The binder covered a patch of a GTP pyrophosphokinase from Eubacteriales where a charged loop ran into a helix, beside strands bearing mostly nonpolar side chains. It was a nanobody (VHH), numbered here sequentially along its chain. All structures and effects on binding were computed, and none was measured.

Target sequence: MEVSWSSAGKGKFEAEIQIKAIDRRGIVNEITHIVAMDKLSLNGINARKGKDSIVSINLLVEVNDTEELKILMKKLKAIPGVESIYRMTN

Starting nanobody: EVKLVESGGGLVQPGGSLRLSCAASGSTSNLLTIGWYRQTPGKQRDLVADIDILGYTEYGDSVKGRFTISRDNTKNTVYLQMNSLKPEDTAVYYCYGRSINGADYWGQGTQVTVSS

This is the structural model for those sequences.
């Protein structure tokens, strides 16, 4: 007898993550492509140019659980030029 | 929803200039790319120019060096400066936006006619 205790669609929440990356052609497209490949809903994006050719990109994504978010963040961190990524509190 | 409204089209002689404007309203924070396509009767819409949220631009090969796209970050407005116009630039010009989730938005189009 197998016991199932999860209902993936009912636990959705919105997470905000911030990415610090080198400001270059294509960086935004590479980020949004990965979100789409993971089949996640992207509810918002904001990008700001910072100092030293660094851009700060904030994403609002819907995820089913924290594991899905961790997988996304690991993929985004691997993009060439991404220097840091973290989940904004709350 | 995003609404795009073009203005600035008209009749101009070869060698002349026009400036198109596209005002975006609604959920504009969801746009990754905004720009211009053009279409002549019986043909597909072709990229003229676009600009992304970091300011990187792309141009169609036939307009490079003659057209310049720019964005006013404070007004949600995109401009297309068209210089050295040729008869082959005659088309309906559509403002175009692509959202963060892949949806496309189109304006109603503005006619540009380059004729002597």
């Amino acid at each position: 007898m197998e016991v199932s205790w999860s209902s993936a669609g009912k636990g959705k929440f919105e997470a905000e993550i911030q990415i610090k990356a080198i400001d270059r052609r294509g960086i935004v497209n590479e980020i949004t492509h990965i979100v789409a490949m993971d089949k996640l809903s992207l509810n918002g994006i904001n990008a700001r140019k910072g100092k030293d050719s660094i851009v700060s990109i904030n994403l609002l994504v819907e995820v089913n659980d924290t594991e899905e978010l961790k997988i996304l963040m690991k993929k985004l961190k691997a993009i060439p030029g991404v220097e840091s990524i973290y989940r904004m509190t709350n | 929803e995003v609404k795009l409204v073009e203005s600035g089209g008209g009749l101009v002689q070869p060698g002349g200039s026009l400036r198109l404007s596209c005002a975006a309203s609604g959920s504009t924070s969801n746009l990754l790319t905004i720009g211009w396509y053009r279409q002549t009767p019986g043909k597909q819409r072709d990229l003229v120019a676009d600009i992304d949220i970091l300011g990187y631009t792309e141009y169609g090969d036939s307009v490079k060096g003659r057209f310049t796209i720019s964005r006013d970050n404070t007004k949600n407005t995109v401009y297309l400066q068209m210089n050295s116009l040729k008869p082959e630039d005659t088309a309906v010009y559509y403002c175009y936006g692509r959202s963060i989730n892949g949806a496309d938005y189109w304006g109603q189009g503005t006619q540009v006619t380059v004729s002597s």

At the outset, the binder's CDR2 made most of the contacts. Its I53 and L54 lay between V28 of the target helix and the neighboring strands, while its Y56 and T57 met the target loop of D23, R24 and R25. Binder L32 in CDR1 touched target T32 and I45, and binder I100 in CDR3 lay along target L42 to I45. This design served as the current lead when editing began.

## Round 1: Y56→F

Y56→F in CDR2 was computed to be unfavorable. The tyrosine had hydrogen-bonded to target D23 and to the backbone of D23 and R24, while resting against R24 and R25. Phenylalanine kept a ring against this loop but made none of those bonds, which suggested that the hydroxyl was worth having.

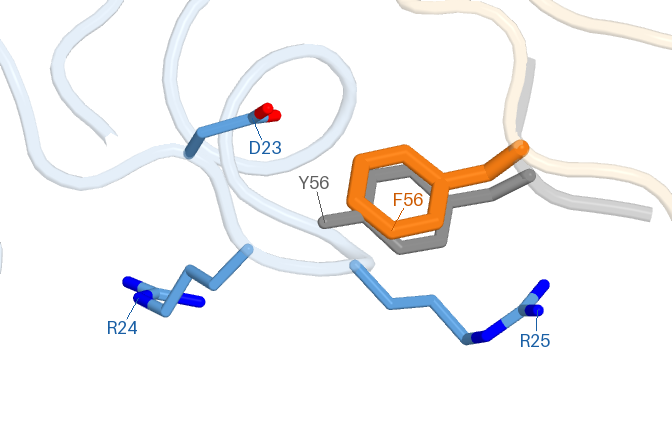
Y56→F beside target D23, R24 and R25, with the old side chain in gray, the new one in orange and target residues in blue. Each close-up shows one of several predicted models, with close polar atoms joined by dashes; the text follows the consensus of the predictions, so the two can differ.

## Round 2: L54→F

With L54→F in CDR2, the design was far less likely to bind, by the model. Leucine had nestled among target V28, A47, K49 and V55, its backbone hydrogen-bonded to K49. The variant could not be placed reliably, so its contacts were unknown. A rigid aromatic ring may have been too bulky for the site.

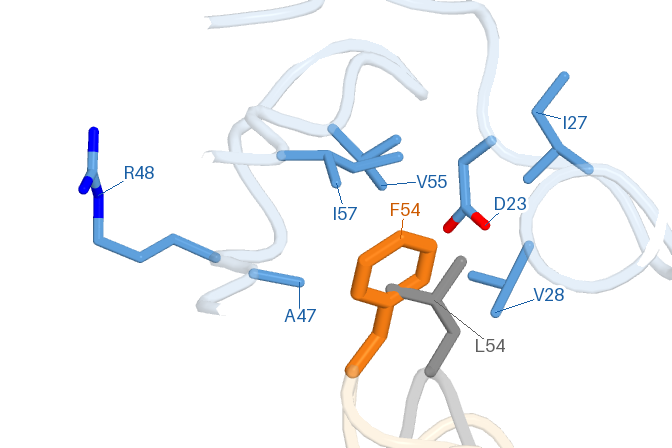
L54→F with target residues including V28, A47 and V55.

## Round 3: I53→M and E58→D

The modelled interface improved with the CDR2 pair I53→M and E58→D. Methionine covered the same nonpolar target residues as isoleucine: V28, I45 and A47. Glutamate had only grazed target R25, whereas the shorter aspartate formed a salt bridge with it. That charge pairing was a plausible source of the gain, but neither edit was tested alone. Both were carried forward into the current lead.

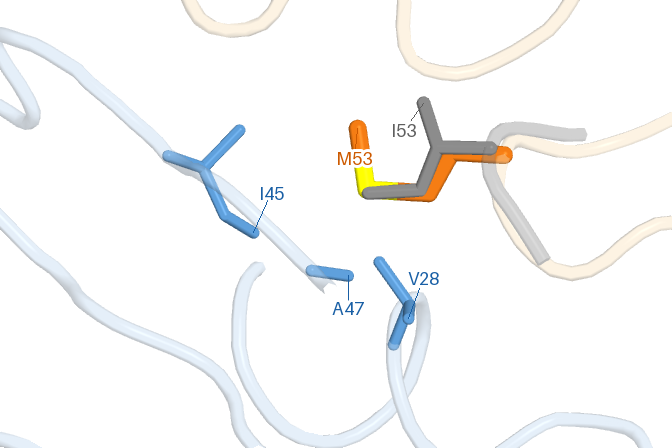
I53→M with target V28, I45 and A47.

## Round 4: L54→M

L54→M was predicted to be very harmful. Methionine kept the backbone hydrogen bond to target K49 and the contact with V28, but leaned on V55 instead of K49. Binder I100 also lost touch with target N43 and I45. Being nonpolar and similar in size was apparently not enough, perhaps because the site favored leucine's forked shape.

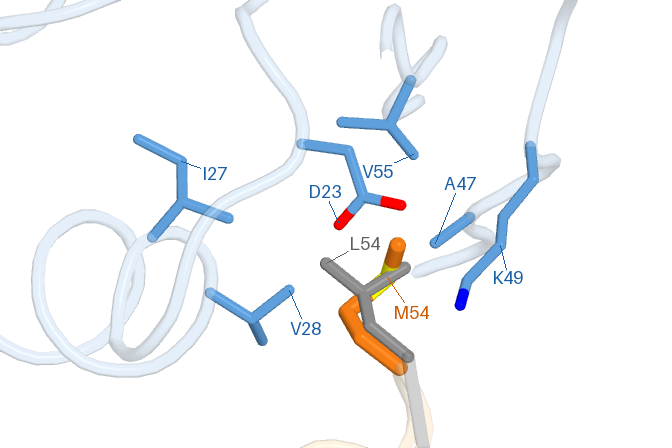
L54→M amid target V28, A47, K49 and V55.

## Round 5: Y56→F and D58→L

Together, Y56→F and D58→L were computed to be strongly unfavorable. They removed the hydroxyl that bonded to the target loop and the charge that paired with target R25, and no dependable pose emerged. Y56→F alone had cost less in the starting design, hinting that the aspartate mattered too, although the backgrounds differed.

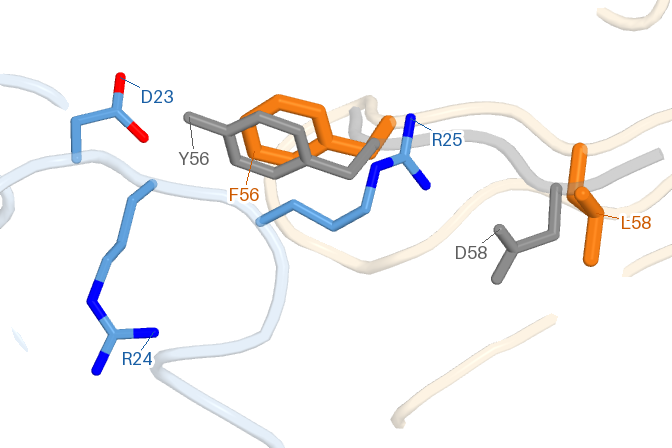
Y56→F and D58→L near target D23, R24 and R25.

## Round 6: Y56→K

The model rated the design much less likely to bind after Y56→K. It could not settle on a placement for the binder. Lysine might in principle have paired with target D23, but it gave up the ring and brought a positive charge toward R24 and R25, a probable mismatch.

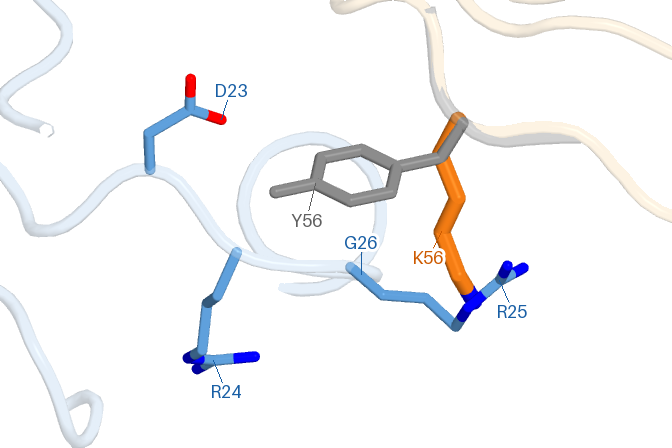
Y56→K, laid onto the earlier design's pose, with target D23, R24, R25 and G26.

## Round 7: A103→V

A103→V in CDR3 was predicted to be harmless, though no help either. Neither side chain made lasting contact with the target, so the added bulk had little to act on. Binder I100 lost its contact with target N43 at no evident cost. The current lead kept alanine.

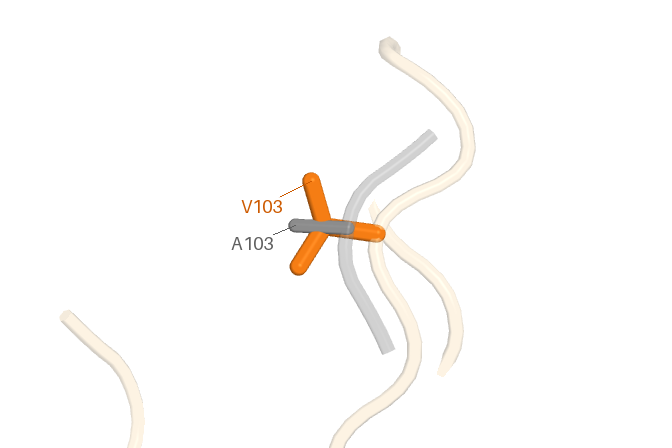
A103→V, with no target residue near enough to be drawn.

## Round 8: Y56→A and T57→D

The modelled interface deteriorated sharply with Y56→A and T57→D in CDR2. Alanine stripped away both ring and hydroxyl, and the binder's position became uncertain. Binder T57 had bonded to target R25 through its backbone, something aspartate could also offer, but its share of the loss could not be separated.

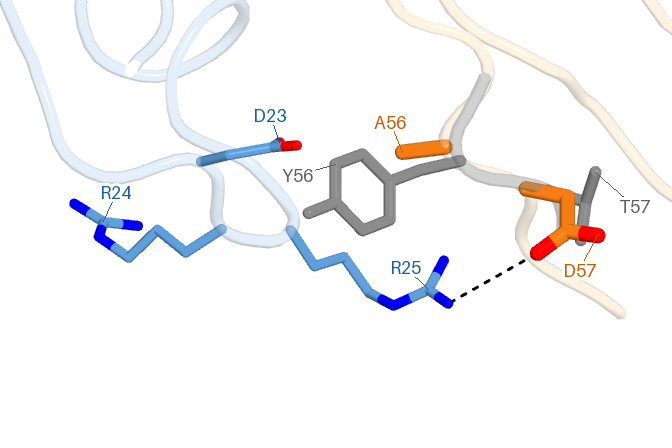
Y56→A and T57→D beside target D23, R24 and R25.

## Round 9: T33→S

T33→S in CDR1 was predicted to be helpful. Neither residue touched the target consistently, but contacts changed around it. Binder N30 gained a hydrogen bond to the backbone of target I45, binder L32 regained contact with I45, and binder R98 formed a hydrogen bond to target N29. Meanwhile, binder I100 drew away from target N43 and G44. Removing a methyl group may have let the binder's loops settle differently. S33 joined M53 and D58 in the current lead.

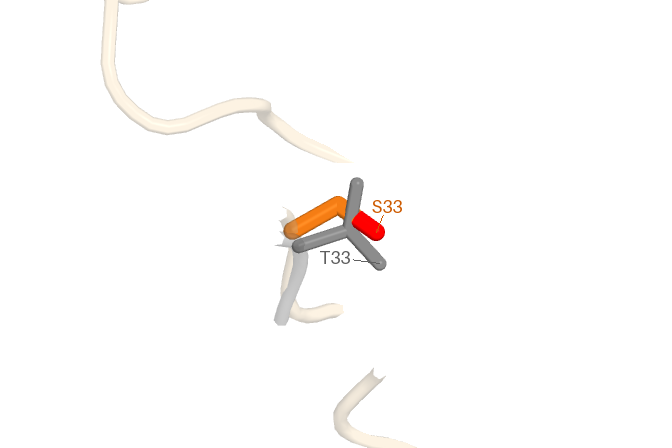
T33→S, which has no target residue close enough to show.

## Round 10: L32→F

L32→F in CDR1 was computed to be highly unfavorable. Leucine had spanned target T32 and I45, while phenylalanine touched T32 and V28, both on the helix. Binder N30 lost its bond to the I45 backbone, and binder N101 left target S41 and L42. New contacts elsewhere did not compensate. The larger ring seemed to disturb the fit along the strand.

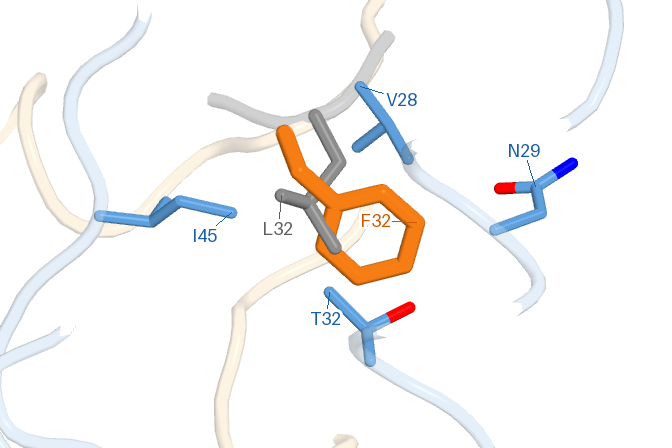
L32→F with target V28, N29, T32 and I45.

## Round 11: L54→I and R98→K

Combining L54→I in CDR2 with R98→K in CDR3 left the design less likely to bind, by the model. Isoleucine, which branches closer to the backbone than leucine, kept target V28 and the backbone bond to K49 but no longer nestled against K49 or V55. Lysine only brushed target N29, where arginine had made a hydrogen bond. Either conservative swap could have contributed.

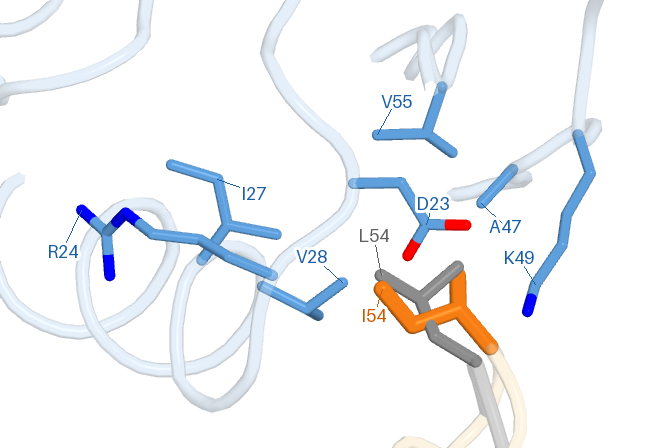
L54→I among target residues including V28, K49 and V55.

## Round 12: M53→F

M53→F was predicted to do substantial harm. Phenylalanine retained methionine's contacts with target V28, I45 and A47 and added N46. However, binder N30 lost its bond to the I45 backbone, and binder L54 and N101 slipped from target K49 and S41, respectively. The ring appeared to win its extra contact at its neighbors' expense.

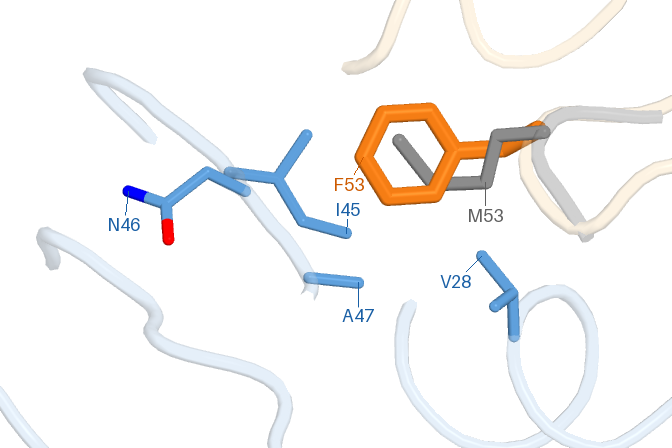
M53→F against target V28, I45, N46 and A47.

## Round 13: L54→A

After L54→A, the modelled interface deteriorated severely. No trustworthy pose was found. Alanine was presumably too short to fill the space leucine had occupied among target V28, K49 and V55. Taken with the earlier replacements, this pointed to a requirement for both size and shape.

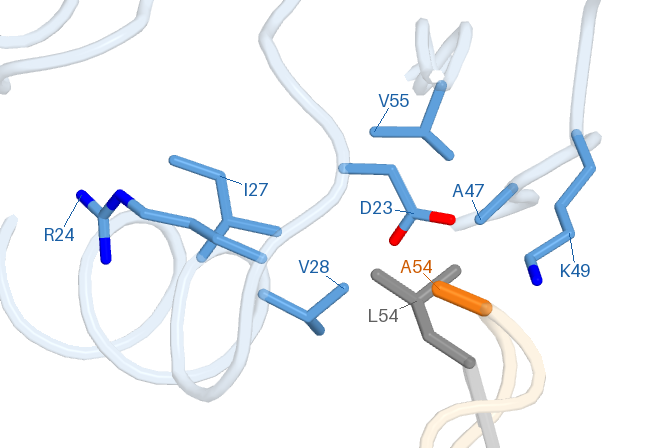
L54→A with nearby target residues including V28, K49 and V55.

## Round 14: S33→F and M53→I

The pair S33→F and M53→I was computed to be very unfavorable. Isoleucine touched the same target residues as methionine, and F33 stayed off the target. Yet the hydrogen bonds from binder N30 to target I45 and from binder R98 to target N29, both gained with serine, disappeared despite added contacts elsewhere. This fitted a preference for a small residue at binder position 33, without isolating it.

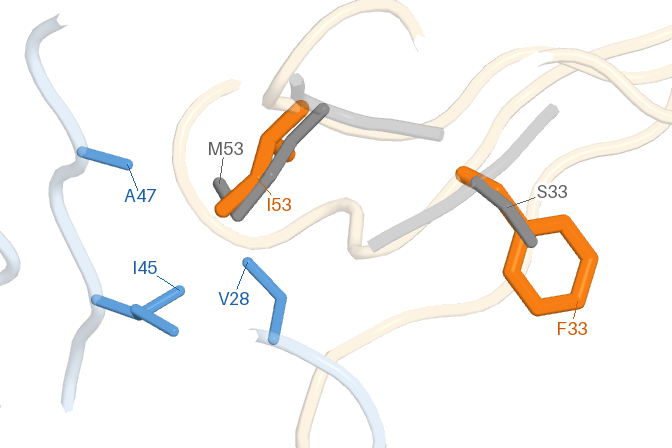
M53→I and S33→F, shown with target V28, I45 and A47.

## Round 15: Y56→Q

Y56→Q made binding far less likely, by the model. Glutamine could form hydrogen bonds, but it lacked tyrosine's reach and the flat face that had lain against target R24 and R25. The binder had no convincing placement, suggesting that polarity alone could not serve this loop.

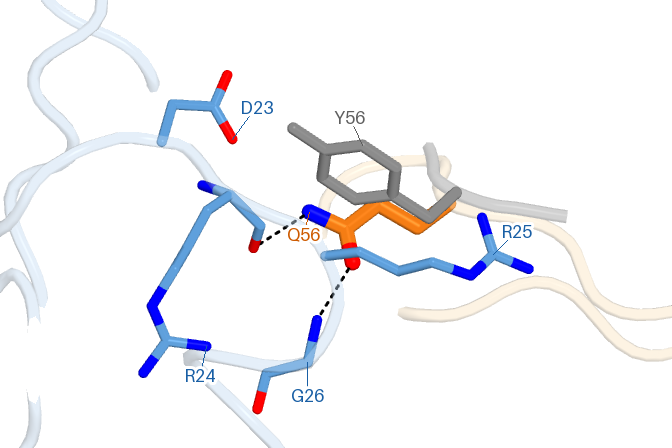
Y56→Q next to target D23, R24, R25 and G26.

## Round 16: N30→V and L54→I

N30→V in CDR1, together with L54→I, was predicted to be markedly harmful. Valine could not reproduce asparagine's hydrogen bond to the backbone of target I45 and only skimmed N43. Isoleucine again fell short of target V55 and lost the close fit against K49. The drop exceeded that of round 11, which shared L54→I, hinting at a role for N30, though neither round tested an edit singly.

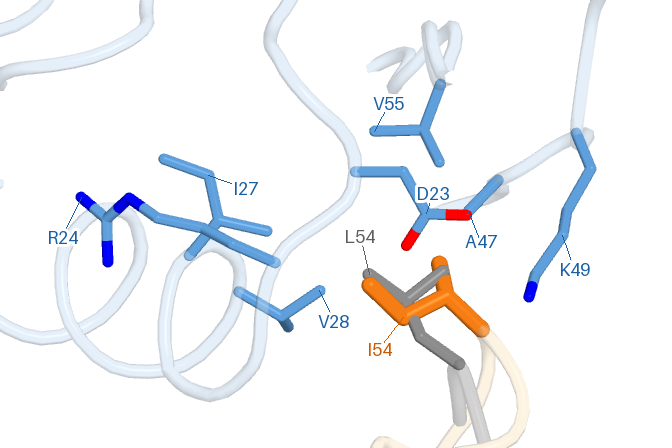
L54→I in its surroundings, including target V28, A47, K49 and V55.

## Round 17: M53→I and Y56→N

With M53→I and Y56→N, the modelled interface deteriorated greatly. The pose was too uncertain for contacts to be read. Isoleucine had been compatible with the starting pose, whereas every variant lacking a ring at binder position 56 had lost a defined placement. The short asparagine was therefore the likelier cause.

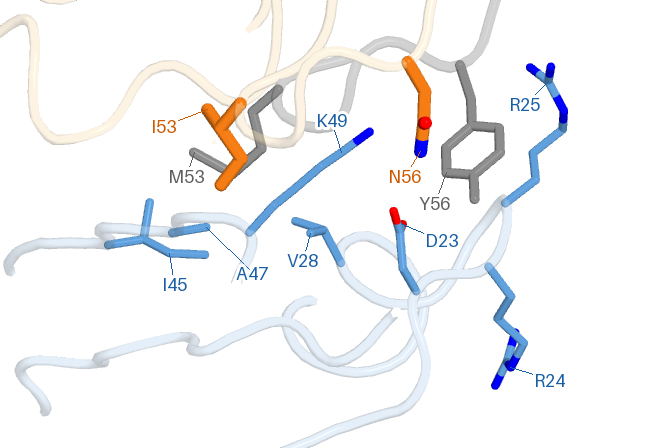
Y56→N and M53→I with target residues including D23, R24, R25, V28, I45 and A47.

## What the predictions favor

The best design was the one from round 9, carrying T33→S, I53→M and E58→D. It had a confidently modelled interface and was predicted to be far more likely to bind than the start.

Final nanobody: EVKLVESGGGLVQPGGSLRLSCAASGSTSNLLSIGWYRQTPGKQRDLVADIDMLGYTDYGDSVKGRFTISRDNTKNTVYLQMNSLKPEDTAVYYCYGRSINGADYWGQGTQVTVSS

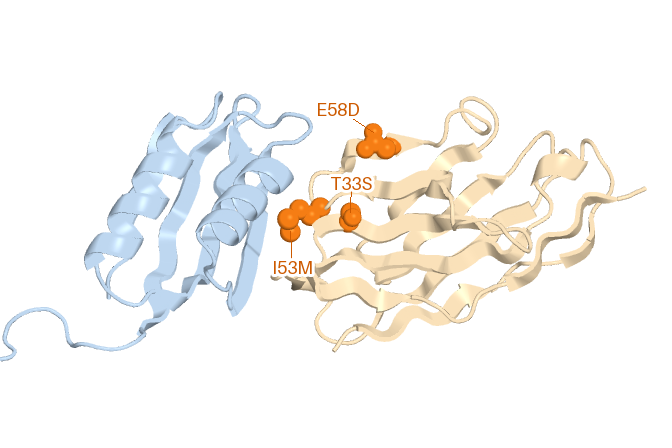
The whole final complex, with the target in pale blue, the binder in pale orange and side chains that differ from the start as orange spheres.

At the target's D23–R25 loop, the predictions favored tyrosine at binder position 56, supplying both a ring and a hydroxyl. Binder T57 added a backbone bond to R25 and D58 a salt bridge, though the aspartate's benefit was seen only alongside M53.

Between the target's helix and strands, they favored fitted, nonaromatic, hydrophobic side chains on the binder: L54 against V28, K49 and V55, M53 over V28, I45 and A47, and L32 across T32 and I45.

Around that core, the favored design offered hydrogen bonds from N30 to the target's I45 backbone and from R98 to target N29, with I100 and N101 lying against target L42 and its neighbors. A small serine at binder position 33 appeared to support those N30 and R98 bonds indirectly.

The changes to avoid, by these predictions, were phenylalanine at binder positions 32, 53 or 54, probably bulk at 33, and any of the tested replacements for L54 or Y56, however conservative they looked.